A nanobody against 6-phosphogluconolactonase

The surface this nanobody covers is a helix and its neighboring loops on 6-phosphogluconolactonase from Microbacteriaceae. All structures and binding outcomes here are computational predictions, and none has been measured by experiment.

Target sequence: MHFWFGDERWLPQGDPERNDTTVRAALLDHIELPAENVHAMGASDAGLSLDEAVAAYTAELAAHANGETGLPRFDITFLGVGPDGHVASLFPDSEGIRTMDAAVIPVRNSPKPPAERISLTLPVLNSSLRIWMVLAGPDKAFALGLALAGADRTEVPVAGIKGRKRTVFFIDREAAADVPENLRLSSY

Starting nanobody: EVQLVESGGGLVQPGGSLRLSCAASGRTDGIVLMGWFRQAPGKGRELVASIFASSGKKYYPDSVEGRFTISRDNAKRMVYLQMNSLRAEDTAVYYCAAILDNSLGIQFIYWGQGTQVTVSS

Modelled complex:
């Protein structure tokens, strides 16, 4: 089993705001997974620039490509959704959400701190067979409602998420508050 | 927009050495990373060496550390892979790759056509 990150904050290794710090503490430290099968995105103190770290992750994806796509086979992708509808570090009206021809991008003007991040792009996320999105709390309700009503992906990035076989929303009652019953849950 | 041509592959006995060359032509001013990958029959593609254009930092996986060395000659637009102490498991097609930034900051990966390395007695 190989574990990949969808995005990462450009911060020093071990920083509590890095996704790899949180995911290791919550999951990876509790399972038997070879260290070489955990594909973390670079840290800001590893001696590479942001652009070099993006290139390194692009090369790592290519080294695990499963054929002619230039990408690994992603069996399942887990995504959180921000109150603005962002996924990974692909924010509303950003160059990132519009990027369809690269696998990995630097993000330099994130509206949430920290300003600098590394993100997979929408085509890479959507190359996953299954995408499981987890939405909790009432601050997600508006963005989810707009996405399910067909909002444009550049304005509500979660609206652009579609797994190759299935897309599932795991929502609590508060996150569902603004979603009409007839628009709840879709799968592919 | 960039073309990569590998050379230097061939047949070698275990313990021997080979030097692979990669000539880059076309638009090379945006290169962020150059690397060597290999693919054995029925196996996945594996990164075996990389070098970053700006920092000059080199990277090798454990399987080749201490045996393979990547280097660049910017004046000749060449990247080399010196392979020493070759083993049967190093038998593969070796590909040169380059990752380039375009003027919009979007990165693309480009591949050479590959050169065969065979290590057998």
């Amino acid at each position: 089993m190989h574990f990949w990150f969808g995005d990462e904050r450009w911060l020093p290794q071990g920083d509590p705001e890095r996704n790899d710090t949180t995911v290791r503490a919550a999951l990876l430290d509790h399972i038997e997974l070879p260290a070489e099968n955990v594909h973390a995105m670079g840290a800001s103190d590893a001696g590479l620039s942001l652009d070099e770290a993006v290139a390194a992750y692009t090369a790592e994806l290519a080294a695990h490509a499963n054929g002619e796509t230039g990408l690994p086979r992603f069996d399942i992708t887990f995504l959180g959704v921000g109150p603005d509808g962002h996924v990974a570090s692909l924010f509303p009206d950003s160059e990132g959400i519009r990027t369809m021809d690269a696998a990995v991008i630097p993000v330099r003007n994130s509206p949430k701190p920290p300003a600098e991040r590394i993100s997979l792009t929408l085509p890479v996320l959507n190359s996953s067979l299954r995408i499981w999105m987890v939405l909790a709390g009432p601050d997600k309700a508006f963005a989810l409602g707009l996405a399910l009503a067909g909002a444009d992906r550049t304005e509500v990035p979660v609206a652009g998420i579609k797994g190759r076989k299935r897309t599932v929303f795991f929502i609590d009652r508060e996150a569902a508050a603004d979603v009409p019953e007839n628009l709840r849950l879709s799968s592919y | 927009e960039v073309q990569l041509v590998e050379s230097g592959g061939g047949l070698v006995q275990p313990g021997g050495s080979l030097r692979l060359s990669c000539a880059a032509s076309g638009r090379t001013d945006g290169i962020v990373l150059m690397g060597w990958f290999r693919q054995a029959p029925g196996k996945g593609r594996e990164l075996v060496a990389s070098i970053f254009a700006s920092s000059g930092k080199k990277y090798y996986p454990d399987s080749v550390e201490g045996r393979f060395t990547i280097s660049r000659d910017n004046a000749k637009r060449m990247v080399y892979l010196q392979m020493n102490s070759l083993r049967a498991e190093d038998t593969a097609v070796y590909y040169c790759a380059a990752i380039l930034d375009n003027s919009l900051g979007i990165q693309f990966i480009y591949w050479g056509q590959g050169t065969q390395v065979t290590v057998s007695s």

Numbering is sequential along each chain, with no antibody scheme. Each round makes substitutions in the parent, the best binder so far, and they carry forward only if the variant scores above it.

Problem: Round 1 makes G105F in CDR3. How does it compare with the starting design?

Solution: It scores below it. The glycine only grazes target P106, and the variant cannot be placed reliably on the target, so contacts offer no explanation.

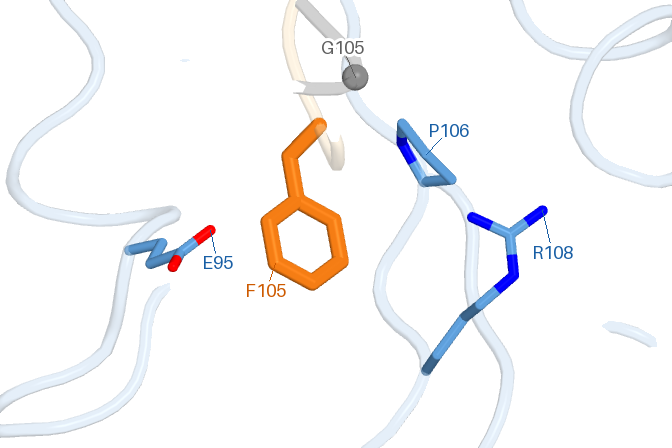
G105F near target E95, P106 and R108, with the old side chain gray, the new one orange and target residues blue. Only one of the repeated predictions is pictured each time, with dashes for its possible hydrogen bonds; the text goes by what most predictions agree on, which may be fewer bonds.

Problem: What does Q107H in CDR3 do?

Solution: Computed binding goes down. The glutamine hydrogen-bonds to the backbone of target D51 and A55 and rests against V54 and A55. The variant's pose is uncertain, but a shorter, stiffer histidine may miss those backbone groups.

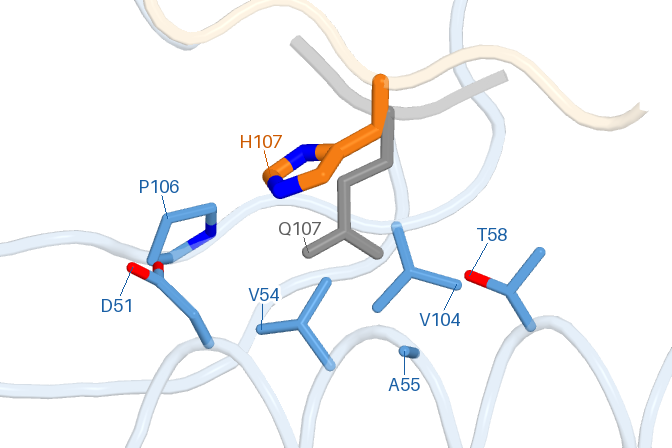
Q107H beside target D51, V54 and A55.

Problem: How does S55N in CDR2 fare with D101F and I109V in CDR3?

Solution: The calculation disfavors the set and finds no dependable pose. Binder S55 hydrogen-bonds to target E52, binder D101 lies near the like-charged target D51, and binder I109 skims target A62. Any relief of repulsion is apparently outweighed, though the cause is unclear.

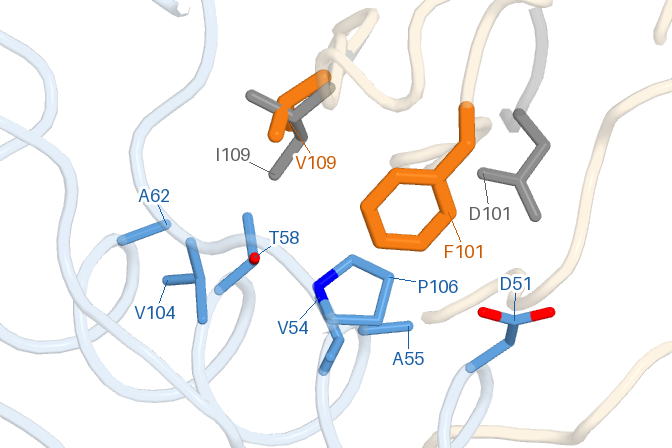
D101F and I109V with target D51 and A62.

Problem: Round 4 combines F52I in CDR2 with I106R and Q107I. What follows?

Solution: The combination is expected to reduce affinity, and its placement is unresolved. Binder F52 covers target L48, E52 and A56, while binder I106 hardly reaches the target. Losing the ring or the glutamine's hydrogen bonds could each be costly.

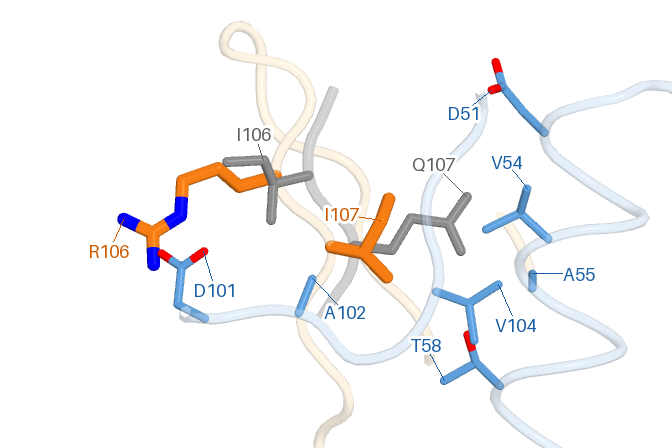
Q107I and I106R with target D51, A55, D101 and A102.

Problem: What about F52Y alone?

Solution: It scores above the parent and replaces it. Tyrosine keeps the ring against target L48, E52 and A56, and binder S54 gains a backbone hydrogen bond to E52. The added hydroxyl has no evident partner, so it may help by settling CDR2.

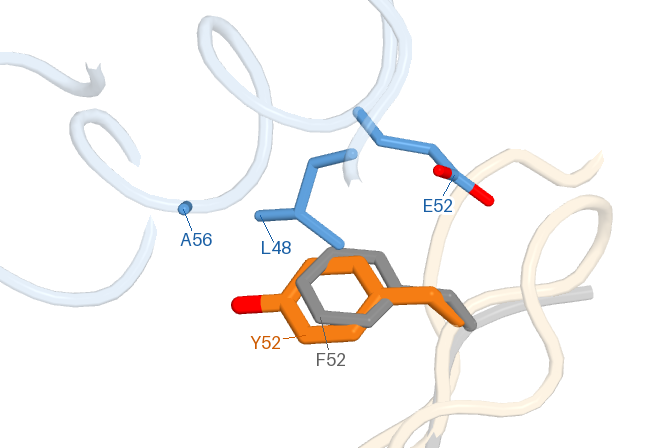
F52Y with target L48, E52 and A56.

Problem: How do I99Y, I106M and I109L in CDR3 compare?

Solution: They are computed to be strongly unfavorable, with no trustworthy pose. Binder I99 fits against target A55, T58 and A59, where tyrosine may be too large. Binder I106, now touching target T99, and the peripheral I109 could also be involved.

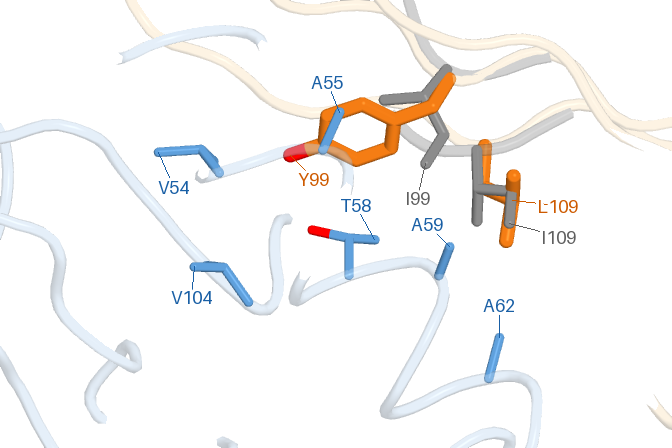
I99Y and I109L with target A55, T58, A59 and A62.

Problem: Round 7 brings S54T in CDR2 and L104R and F108K in CDR3. Which way does the prediction move?

Solution: Computed binding goes up sharply, and all three enter the parent. Binder L104 only brushes target E95, whereas R104 forms a salt bridge with target D101. Binder K108 keeps the phenylalanine's contact with that aspartate and also bridges to it, while T54 preserves the backbone bond to target E52. Charge pairing probably helps, but no substitution is isolated.

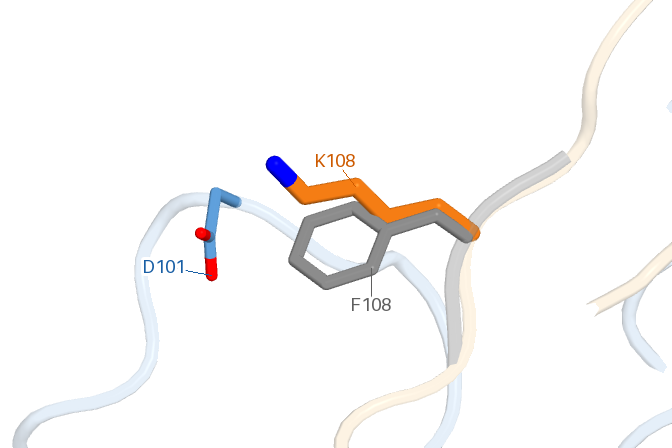
F108K beside target D101.

Problem: What comes of L33R in CDR1 with T54I and I99T?

Solution: The variant scores far below the parent and has no settled pose. Binder L33 and I99 both lean on target A55, a nonpolar spot likely to suit arginine and threonine poorly. The change at T54, whose backbone bonds to target E52, may contribute.

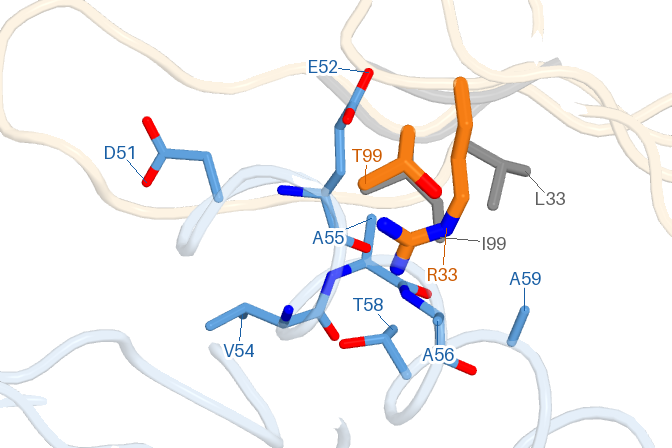
L33R and I99T around target A55, T58 and A59.

Problem: How do M34L in CDR1, K58I in CDR2 and G105F perform together?

Solution: The calculation favors them, making this the new parent. Binder positions 34 and 58 have no lasting target contact before or after. Binder F105 now lies against target E95, I105 and P106, although binder K108 loses hold of target D101. Since G105F alone is disfavored in round 1, its effect may depend on context, or the other substitutions may supply the gain.

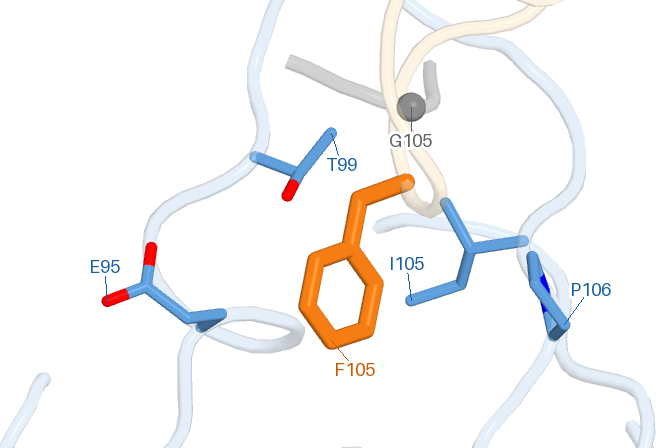
G105F with target E95, I105 and P106.

Problem: Round 10 makes T54I, D101N and Q107M. What is the result?

Solution: Computed binding goes down steeply. Binder I54 keeps its backbone bond and adds contact with target E52, and N101 trades repulsion for a hydrogen bond to target D51. Binder M107 still touches the helix but cannot make the glutamine's bonds to its backbone, a plausible source of the loss.

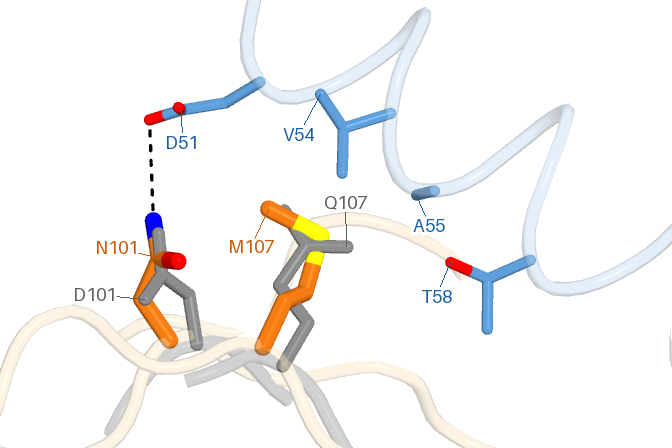
Q107M and D101N with target D51, V54 and A55.

Problem: What happens with Y52F, T54S and R104N?

Solution: They are expected to reduce affinity. Binder positions 52 and 54 keep their contacts. Binder R104, only loosely engaged in this parent, becomes an asparagine with a backbone hydrogen bond to target R108, and binder K108 touches target D101 again. These contacts do not explain the drop, though reversing F52Y fits round 5.

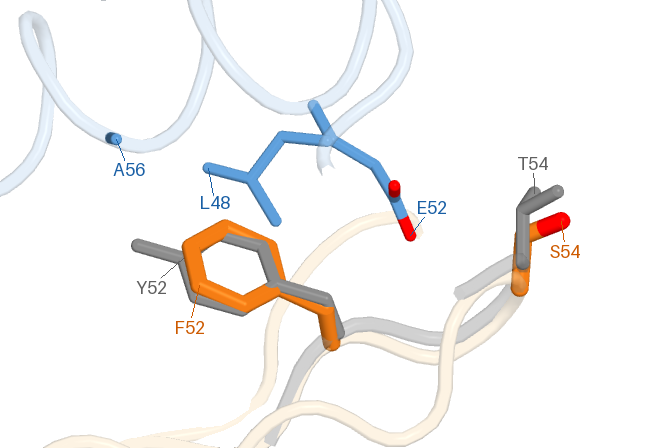
Y52F and T54S with target L48, E52 and A56.

Problem: How does V32H in CDR1 fare?

Solution: It is strongly disfavored by the calculation. Valine nestles against target E52 and A55, while histidine meets D51 instead. The binder shifts, and its F105 leaves target E95 and I105, suggesting that the ring is too bulky here.

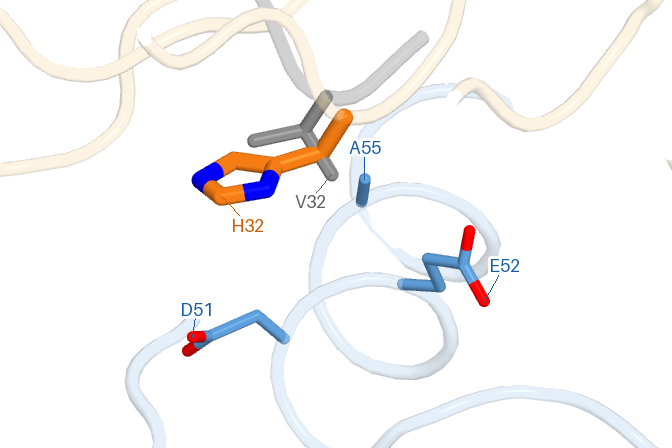
V32H with target D51, E52 and A55.

Problem: Round 13 makes D101R, S103D and F105G, all in CDR3. How do they compare?

Solution: They are computed to be favorable and pass into the parent. Binder R101 replaces repulsion with a salt bridge to target D51. Position 103 stays clear of the target, and glycine gives up the phenylalanine's packing. Binder R104 and K108 engage target D101 as binder I106 leaves it. Better charge matching is a likely reason, though untested alone.

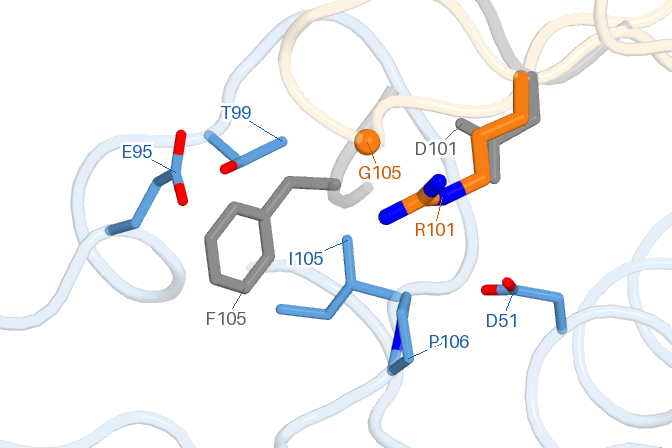
F105G and D101R with target D51, E95, I105 and P106.

Problem: What do A53V and S55G in CDR2 do alongside R101K?

Solution: The variant scores far below the parent. Binder V53 loses the alanine's backbone bond to target E52, and G55 loses the serine's side-chain bond to it. Binder K101 still pairs with target D51, and K57 gains a bond to the target A46 backbone, but R104 loses its salt bridge. The loosened grip on E52 may matter most.

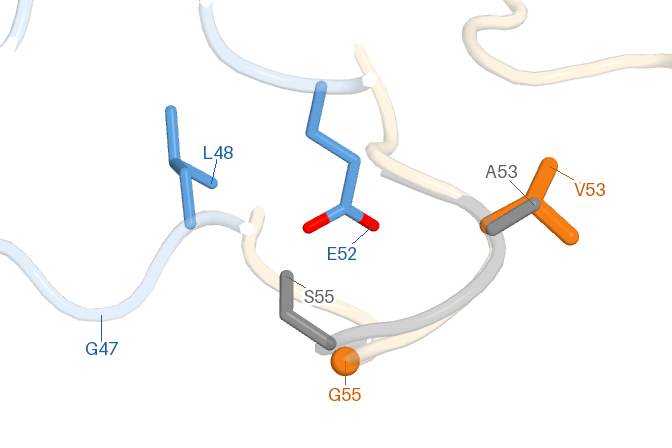
S55G and A53V with target G47, L48 and E52.

Problem: What is the effect of V32R with A53H and K57N in CDR2?

Solution: A large loss of affinity is expected, and the pose is undetermined. Binder V32 and A53 sit close to target E52, so larger residues may crowd it. Asparagine may also fall short of target G47 and L48, which binder K57 touches.

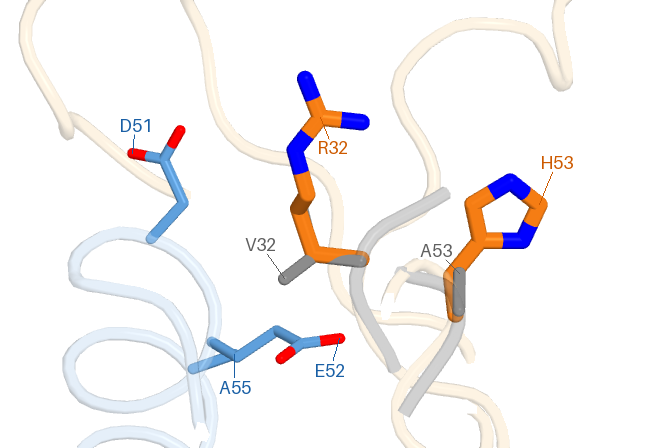
V32R and A53H with target D51, E52 and A55.

Problem: Round 16 tries L33P, I99F and R101W. How does it turn out?

Solution: Computed binding goes down markedly, with no reliable placement. Proline may distort CDR1 beside target A55, phenylalanine may overfill the space by A55 and T58, and tryptophan cannot form a salt bridge with target D51.

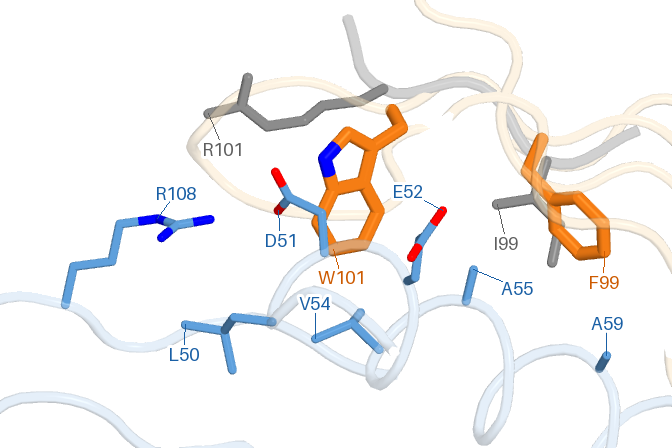
I99F and R101W with target D51, V54 and A55.

Problem: How do V32L, Y52R and T54K compare?

Solution: They are computed to be highly unfavorable, and the pose is unclear. All three parent residues touch target E52. Positive charge might seem to suit that acid, but losing the ring over target L48 and A56 and lengthening close-fitting side chains may cost more.

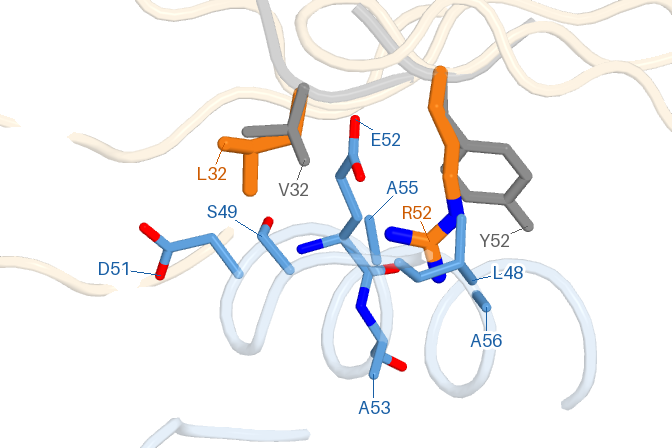
Y52R and V32L with target L48, E52, A55 and A56.

Problem: What does R101K do alone?

Solution: It scores about level with the parent, which stays. Lysine keeps both the contact and the salt bridge with target D51, so either positive residue seems to serve. This points to the CDR2 substitutions as the trouble in round 14.

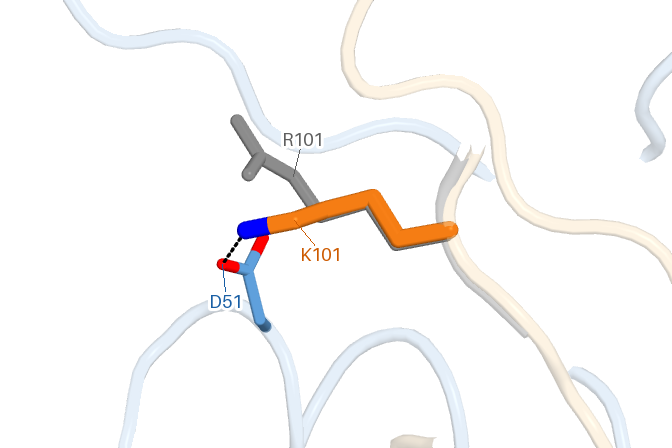
R101K beside target D51.

The best design comes from round 13, scores far above the start and has a confidently predicted interface. It carries M34L, F52Y, S54T, K58I, D101R, S103D, L104R and F108K.

Final nanobody: EVQLVESGGGLVQPGGSLRLSCAASGRTDGIVLLGWFRQAPGKGRELVASIYATSGKIYYPDSVEGRFTISRDNAKRMVYLQMNSLRAEDTAVYYCAAILRNDRGIQKIYWGQGTQVTVSS

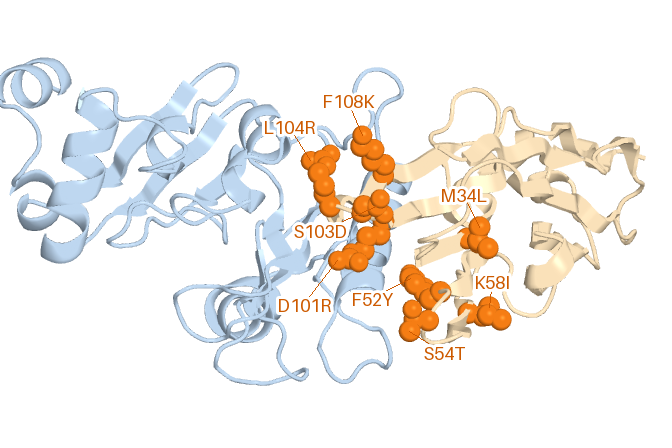
The final complex, with the target pale blue, the binder pale orange and side chains that differ from the start as orange spheres.

The predictions favor a close nonpolar fit along the target helix, with positive charge facing the nearby aspartates. Binder V32, L33 and I99 supply aliphatic side chains around target A55, while framework F37 and W111, never varied, cover the region near target A62. In CDR2, tyrosine at 52 lies over target L48 and A56, and small residues at 53 to 55 hydrogen-bond to target E52. Binder Q107 provides an amide for the helix backbone. Arginine or lysine at binder 101 pairs with target D51, and binder R104 and K108 pair with target D101.

The calculations argue against bulk at binder 32, 53 and 99, charge or proline at 33, and loss of the ring at 52, the serine at 55 or the glutamine at 107. Only the warnings about 32 and 107 have support from single substitutions, and the rest are inferred from combinations.